Target, a chalcone isomerase family protein from Alteromonadales (possibly one domain of it): MKQLITALVLVLGLTQAAFAKEVAGVKIPDSIKAGDAELALNGAGLREKFMFDVYVGGLYLGQKTSDAAKVINADEPMAIKLHMLRDVSGEKMVNATREGFENATNGNTATIQNKIDSFLAVFGDEATENNVYDMVYVPGKGVEVYVNGKLSNTIEGTDFKKALFGIWLSDKPAQESLRDEMLGS

Starting minibinder: SEHSEEEQREFIAFMLGNGLSREQAELGLRVYLDSPKPRSEEERRQAMEFIVRAYRDGTFERILLRAQ

In silico complex, binder last:
């Protein structure tokens, strides 16, 4: 009796501790970790392509802001989460992401091209519905790339971090409405 | 690889049959091919009908903005 009640409270406590915002039928956690830092959800929105909702994108920060340049340029813990809403071929994910890097850097990708190529490998043959990609920036370490909670790669350098976050948050974002939603606007 | 030549021809024929020009149909096809693959024949038809409505409603520019 006592042990069952204790176990139930622990289960309920865990579900309550993982508070979530629902976007397009998907629960997006209110917080995640970057190293020792606890990050709060700053905002989340939908990536749309043609008539399809492709993924939910979320931005996680230590302190909320709507200032894109501050987020892009800060050497602070932060993360972007992508939660897939449908299957997308790896080729299409790579092509869209490569274009995102070009736009975010105004075509100046040469010095980080090896890092970009390393990141793009994360998509494999297909990004399947409900796959989750977390790009977690840890100062002094780099961008940790998680697939469904499992660390896949760590890519060093603030140059890469700025370009990567710029895909969603720069003046030439993947999608303006998604940038605005991620920034809490 | 995700869209056969037959599917592409059917796409063009559908657009022409709904009053789009060849140029409009080919632009719509490029948008369609760059998007995620439809899950079913029903979703495919919905996608084609969406493009037709966008031309008729004068909202095709929004489709181009959504392409990337």
């Amino acid at each position: 009796m006592k042990q069952l009640i204790t176990a139930l409270v622990l289960v309920l406590g865990l579900t309550q501790a993982a508070f979530a915002k629902e976007v397009a039928g998907v629960k997006i956690p209110d917080s995640i970790k970057a190293g020792d830092a606890e990050l709060a959800l700053n905002g989340a929105g939908l990536r749309e392509k043609f008539m399809f909702d492709v993924y939910v994108g979320g931005l996680y920060l230590g302190q909320k802001t709507s200032d894109a340049a501050k987020v892009i340029n800060a050497d602070e813990p932060m993360a972007i989460k992508l939660h897939m809403l449908r299957d997308v071929s790896g080729e299409k994910m790579v092509n869209a992401t490569r274009e995102g890097f070009e736009n975010a850097t105004n075509g100046n990708t040469a010095t980080i091209q090896n890092k970009i190529d390393s990141f793009l490998a994360v998509f494999g043959d297909e990004a399947t519905e409900n796959n989750v990609y977390d790009m977690v920036y840890v100062p002094g370490k780099g961008v940790e790339v998680y697939v469904n909670g499992k660390l896949s790669n760590t890519i060093e350098g603030t140059d890469f971090k700025k370009a990567l976050f710029g895909i969603w948050l720069s003046d030439k974002p993947a999608q303006e409405s998604l940038r605005d939603e991620m920034l809490g606007s | 690889s995700e869209h056969s030549e037959e599917e592409q021809r059917e796409f063009i024929a559908f657009m022409l049959g709904n009053g789009l020009s060849r140029e409009q149909a080919e632009l719509g096809l490029r948008v369609y091919l760059d998007s995620p693959k439809p899950r079913s024949e029903e979703e495919r038809r919905q996608a084609m009908e969406f493009i037709v409505r966008a031309y008729r409603d004068g909202t095709f520019e929004r489709i181009l903005l959504r392409a990337q």

All structures and binding effects described here are computed, not measured.

## Variant S35Y+A47Y+R66N

Predicted binding to the target under S35Y+A47Y+R66N is severely impaired, and no reliable complex emerges. In the starting binder, loop residue S35 and helix 3 residue A47 both lie against target F50, while R66 in helix 4 only grazes target R47. Two tyrosines may crowd the space around target F50, although the substitutions cannot be judged separately. The starting design remains the current lead.

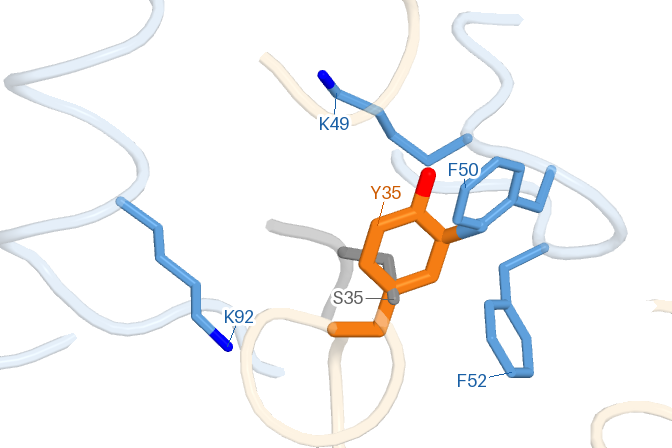
S35Y beside target K49, F50, F52 and K92, with the old side chain gray, the new one orange and target residues blue. Each close-up shows one of several predicted models, with close polar atoms joined by dashes; a bond that most other predictions lack is treated as absent in the text.

## Variant R39H+I51L+Q68N

Our calculations indicate that R39H+I51L+Q68N strongly disfavors complex formation, leaving no credible pose. Binder loop residue R39 normally hydrogen-bonds to the backbone of target L85 and forms a salt bridge with target E129. Histidine, shorter and mostly uncharged, plausibly cannot do both. The variant also reshapes binder I51, which meets target F50 from helix 3, and shortens the peripheral C-terminal Q68, so the cause is uncertain.

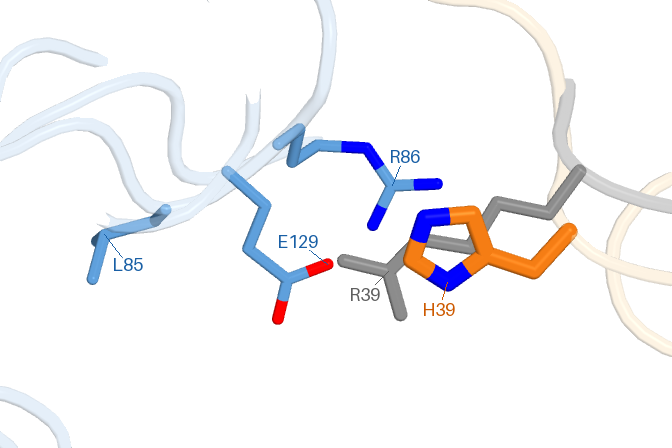
R39H with target L85, R86 and E129.

## Variant A47M+I63L

The A47M+I63L variant shows essentially unchanged predicted binding. Methionine extends binder position 47 from target F50 to M51 and F52, and L63 in helix 4 settles against target F50, which isoleucine only brushed. Meanwhile, binder R39 stops packing on target R86. The added hydrophobic contact brings no evident net benefit, and the pair is not retained.

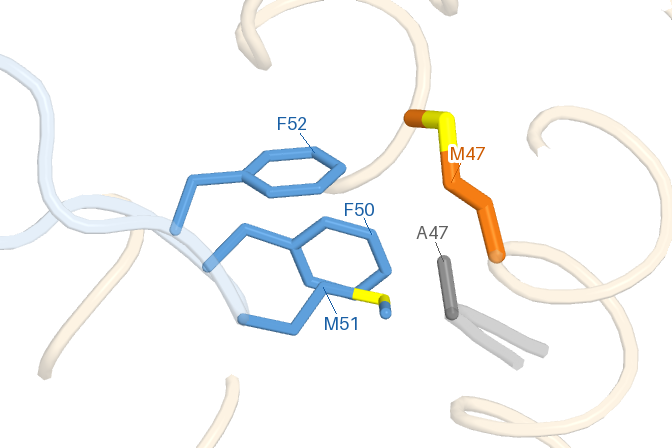
A47M with target F50, M51 and F52.

## Variant A54S+I63L+R66E

The A54S+I63L+R66E variant is expected to gain affinity and becomes the current lead. Binder L63 again meets target F50, and E66 makes a backbone hydrogen bond to target K49. Replacing a positive charge with a negative one may suit the neighborhood of target R47 and K49. Position 54, in the binder's helix 3, has no lasting target contact before or after. No single substitution can be credited, and all three are carried forward.

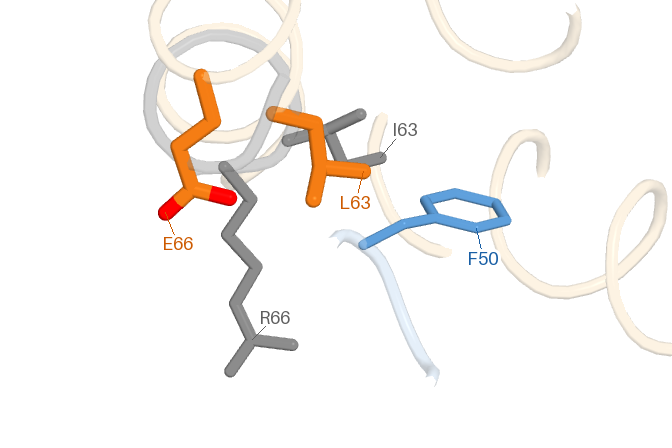
R66E and I63L near target F50, with the old binder superimposed on the new pose.

## Variant P36F

Modelled binding under P36F is impaired. The binder's loop proline rests on target K49, F52 and R86; phenylalanine keeps these partners and adds V54, V88 and K92. The broader contact does not explain the decline. Proline restricts backbone motion, so its removal may cost this version of the loop some rigidity. The current lead stands.

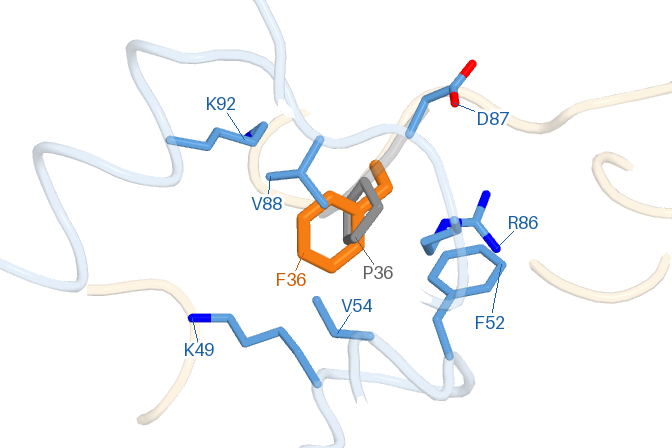
P36F among target K49, F52, V54, R86, V88 and K92.

## Variant P38F+A47M

By our calculations, P38F+A47M favors complex formation, and both substitutions enter the current lead. Binder loop residue P38 hardly reaches target R86, whereas F38 packs against target F52 and M47 spans target F50, M51 and F52. Binder S35 shifts from target F50 to F52, and E66 gains a hydrogen bond to the target F50 backbone. Since A47M gave no gain alongside I63L, the new aromatic contact may be decisive, but it is not tested alone.

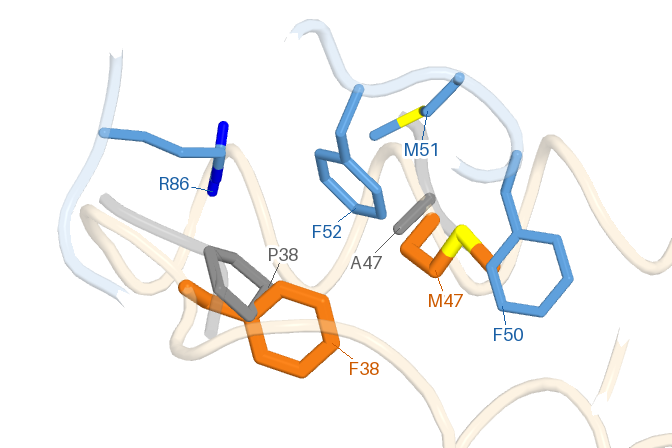
A47M and P38F with target F50, M51, F52 and R86.

## Variant E43L

The E43L variant shows poorer binding in the model. From the binder's helix 3, E43 packs on target F52 and forms a salt bridge with target R86. Leucine does neither, and binder K37 also loses its backbone hydrogen bond to that arginine. This site appears to need a charge partner at the edge of the hydrophobic patch.

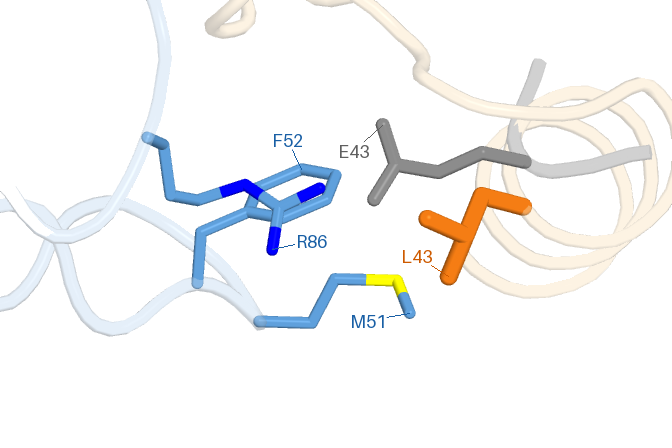
E43L with target M51, F52 and R86.

## Variant F50R+E66L

The F50R+E66L variant is predicted to lose affinity. Binder F50, in helix 3, packs against the target's own F50 and M51, while arginine scarcely contacts M51. Binder L66 keeps the backbone hydrogen bond to target K49 but cannot supply glutamate's bond to the target F50 backbone. Either the lost nonpolar cover or the lost polar link could be responsible.

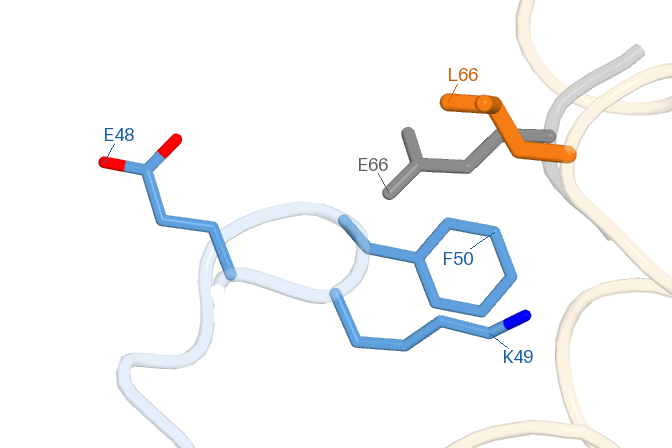
E66L with target E48, K49 and F50.

## Variant F38L

Computed binding under F38L is impaired. Leucine still touches target F52, but binder S35 slips from that residue back to target F50. Hydrophobicity alone therefore seems insufficient at binder position 38. A flat ring may fit target F52 better and help position the surrounding loop.

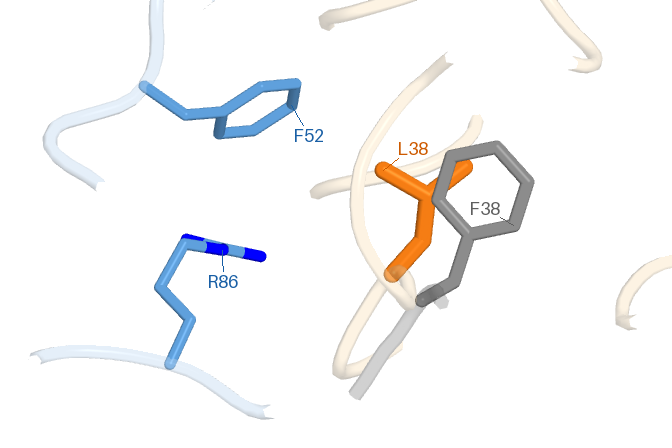
F38L with target F52 and R86.

## Variant D34S+R39F

The calculations indicate that D34S+R39F strongly disfavors complex formation, with no dependable pose. Binder D34, in helix 2, forms a salt bridge with target K49 and touches target F50, while R39 hydrogen-bonds to the target L85 backbone. Serine lacks the charge and phenylalanine the hydrogen-bond donors, so two polar anchors are probably removed together.

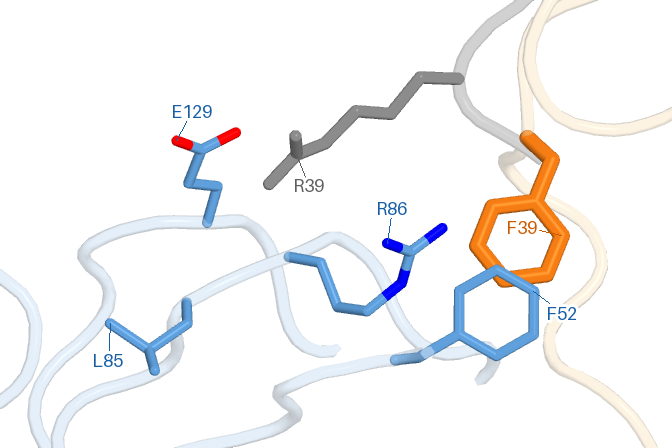
R39F near target F52, L85, R86 and E129, with the variant superimposed on the earlier design's pose.

## Variant S35L+F50V

The S35L+F50V variant shows far poorer predicted binding and finds no convincing placement. Leucine adds bulk where binder S35 sits against target F52, and valine removes the ring that covers target F50 and M51. Crowding at one site, a gap at the other, or both may be the cause.

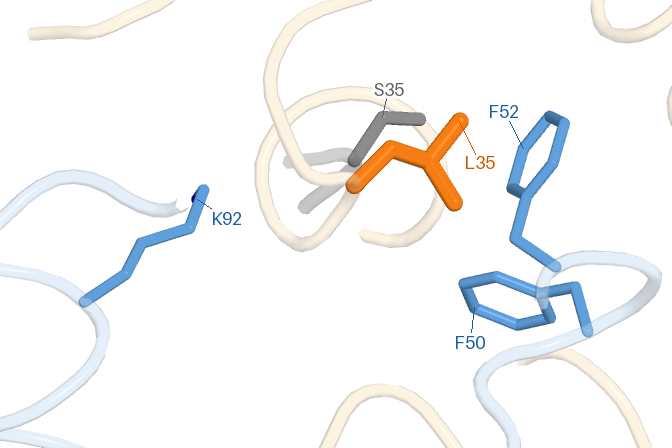
S35L with target F50, F52 and K92.

## Variant P36F with F38 and M47 present

This P36F variant is expected to gain affinity and becomes the current lead. Where proline now touches only target F52 and R86, the ring also reaches K49, V54, V88 and K92. Binder Q68 gains a hydrogen bond to target E99.

The ring has the same partners as in the earlier, unfavorable P36F variant, so the difference presumably comes from P38F+A47M. Those substitutions may let the loop accommodate it, and proline has less to offer once its contact with target K49 is gone. A substitution's value can depend on its neighbors.

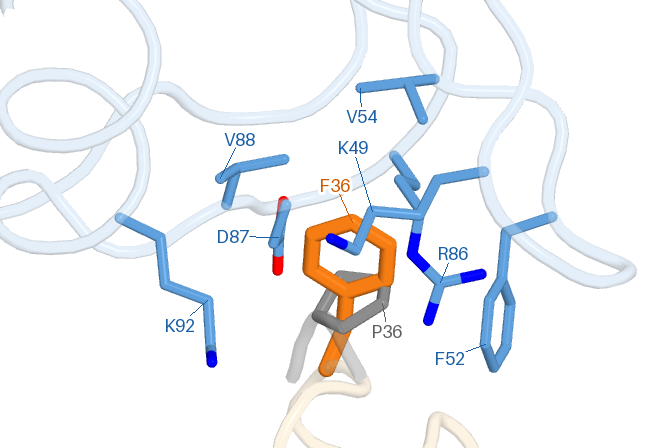
P36F surrounded by target K49, F52, V54, R86, V88 and K92.

## Variant D34F

Predicted binding under D34F is impaired. Phenylalanine packs on target K49 and F50 but gives up the salt bridge to K49. The hydrogen bonds from binder E66 and Q68 also disappear. Charge pairing with this lysine seems more valuable than extra nonpolar surface.

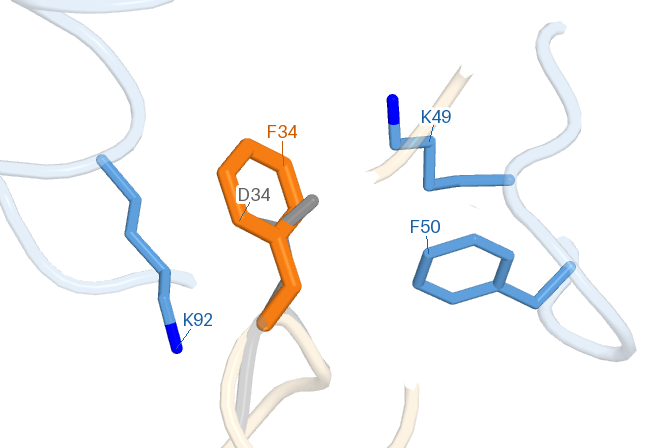
D34F with target K49, F50 and K92.

## Variant F36V+R39E+Q68H

Our calculations indicate that F36V+R39E+Q68H disfavors complex formation. At binder position 36, valine retains only target F52 and R86. Binder E39 loses the hydrogen bond to target L85 and faces target E129 with a like charge instead of a salt bridge. Binder H68 preserves the bond to target E99, making the two loop substitutions the likelier causes.

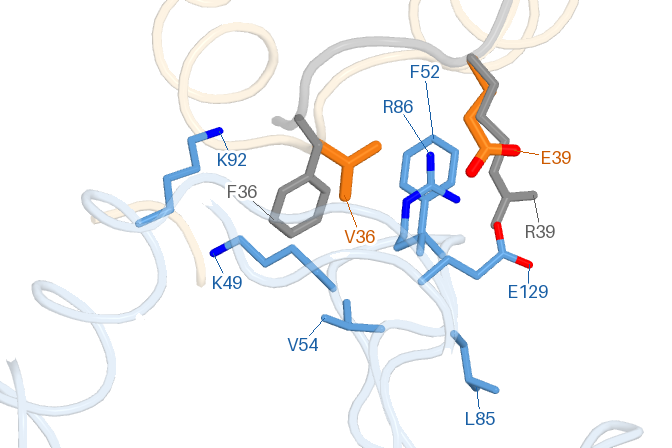
F36V and R39E with target K49, F52, V54, L85, R86, K92 and E129.

## Variant D34E+E43M

The D34E+E43M variant shows much poorer modelled binding, and no trustworthy pose is obtained. Methionine cannot replace the salt bridge between binder E43 and target R86, consistent with E43L. D34E keeps its charge but lengthens the side chain, which may misalign it with target K49. Their separate effects are unresolved.

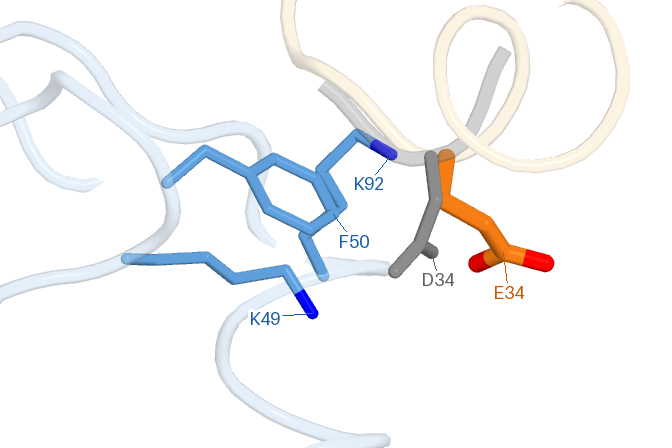
D34E near target K49, F50 and K92, with the variant superimposed on the earlier design's pose.

## Variant F36E+K37R

The F36E+K37R variant is predicted to lose affinity. Binder E36 pairs with target K92 and hydrogen-bonds to the target S89 backbone, but abandons target K49, F52, V54 and R86. Next along the loop, R37 trades a backbone hydrogen bond to target R86 for salt bridges with target D87 and E126. These charge pairs, which must compete with water, apparently do not repay the lost contacts.

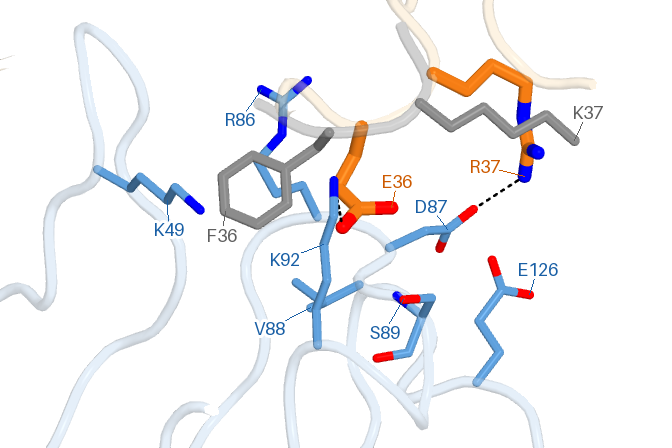
F36E and K37R with target K49, R86, D87, V88, S89, K92 and E126.

## Variant V31I+F38Y+E43D

Computed binding under V31I+F38Y+E43D is severely impaired, although each substitution is conservative. Binder I31, in helix 2, still meets target F50, Y38 still meets target F52, and D43 keeps the salt bridge to target R86. However, both D43 and binder S35 lose contact with target F52, and the bond from binder Q68 to target E99 breaks. These changes hardly explain so large a decline.

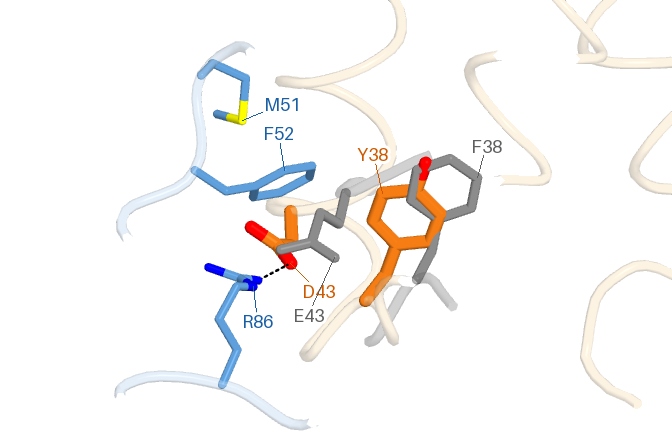
E43D and F38Y with target M51, F52 and R86.

## What the target favors

The best design carries P36F+P38F+A47M+A54S+I63L+R66E and is predicted to bind far better than the starting design, with a confidently modelled interface.

Final minibinder: SEHSEEEQREFIAFMLGNGLSREQAELGLRVYLDSFKFRSEEERRQMMEFIVRSYRDGTFERLLLEAQ

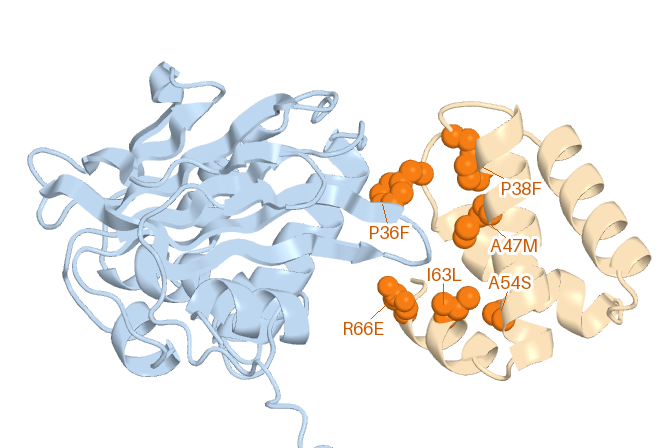
The final complex, with the target pale blue, the binder pale orange and side chains that differ from the start as orange spheres.

The predictions favor nonpolar cover over target F50, M51 and F52, supplied by binder V31, F38, M47, F50 and L63. Phenylalanine is preferred to leucine at binder position 38. It is also favored at position 36, reaching toward target V54 and V88, but only with F38 and M47 present.

Around this core, the predictions favor polar partners: binder D34 for target K49, E43 for target R86, R39 for target L85 and E129, and E66 for the target F50 backbone. Binder S35 and K37 add backbone hydrogen bonds to target K92 and R86, respectively.

They argue against exchanging the acids at binder positions 34 and 43 for hydrophobic residues. Variants that enlarge binder S35 or replace R39 or F50 also fare poorly, though always with other substitutions present. Additional contacts alone are an unreliable guide to predicted affinity.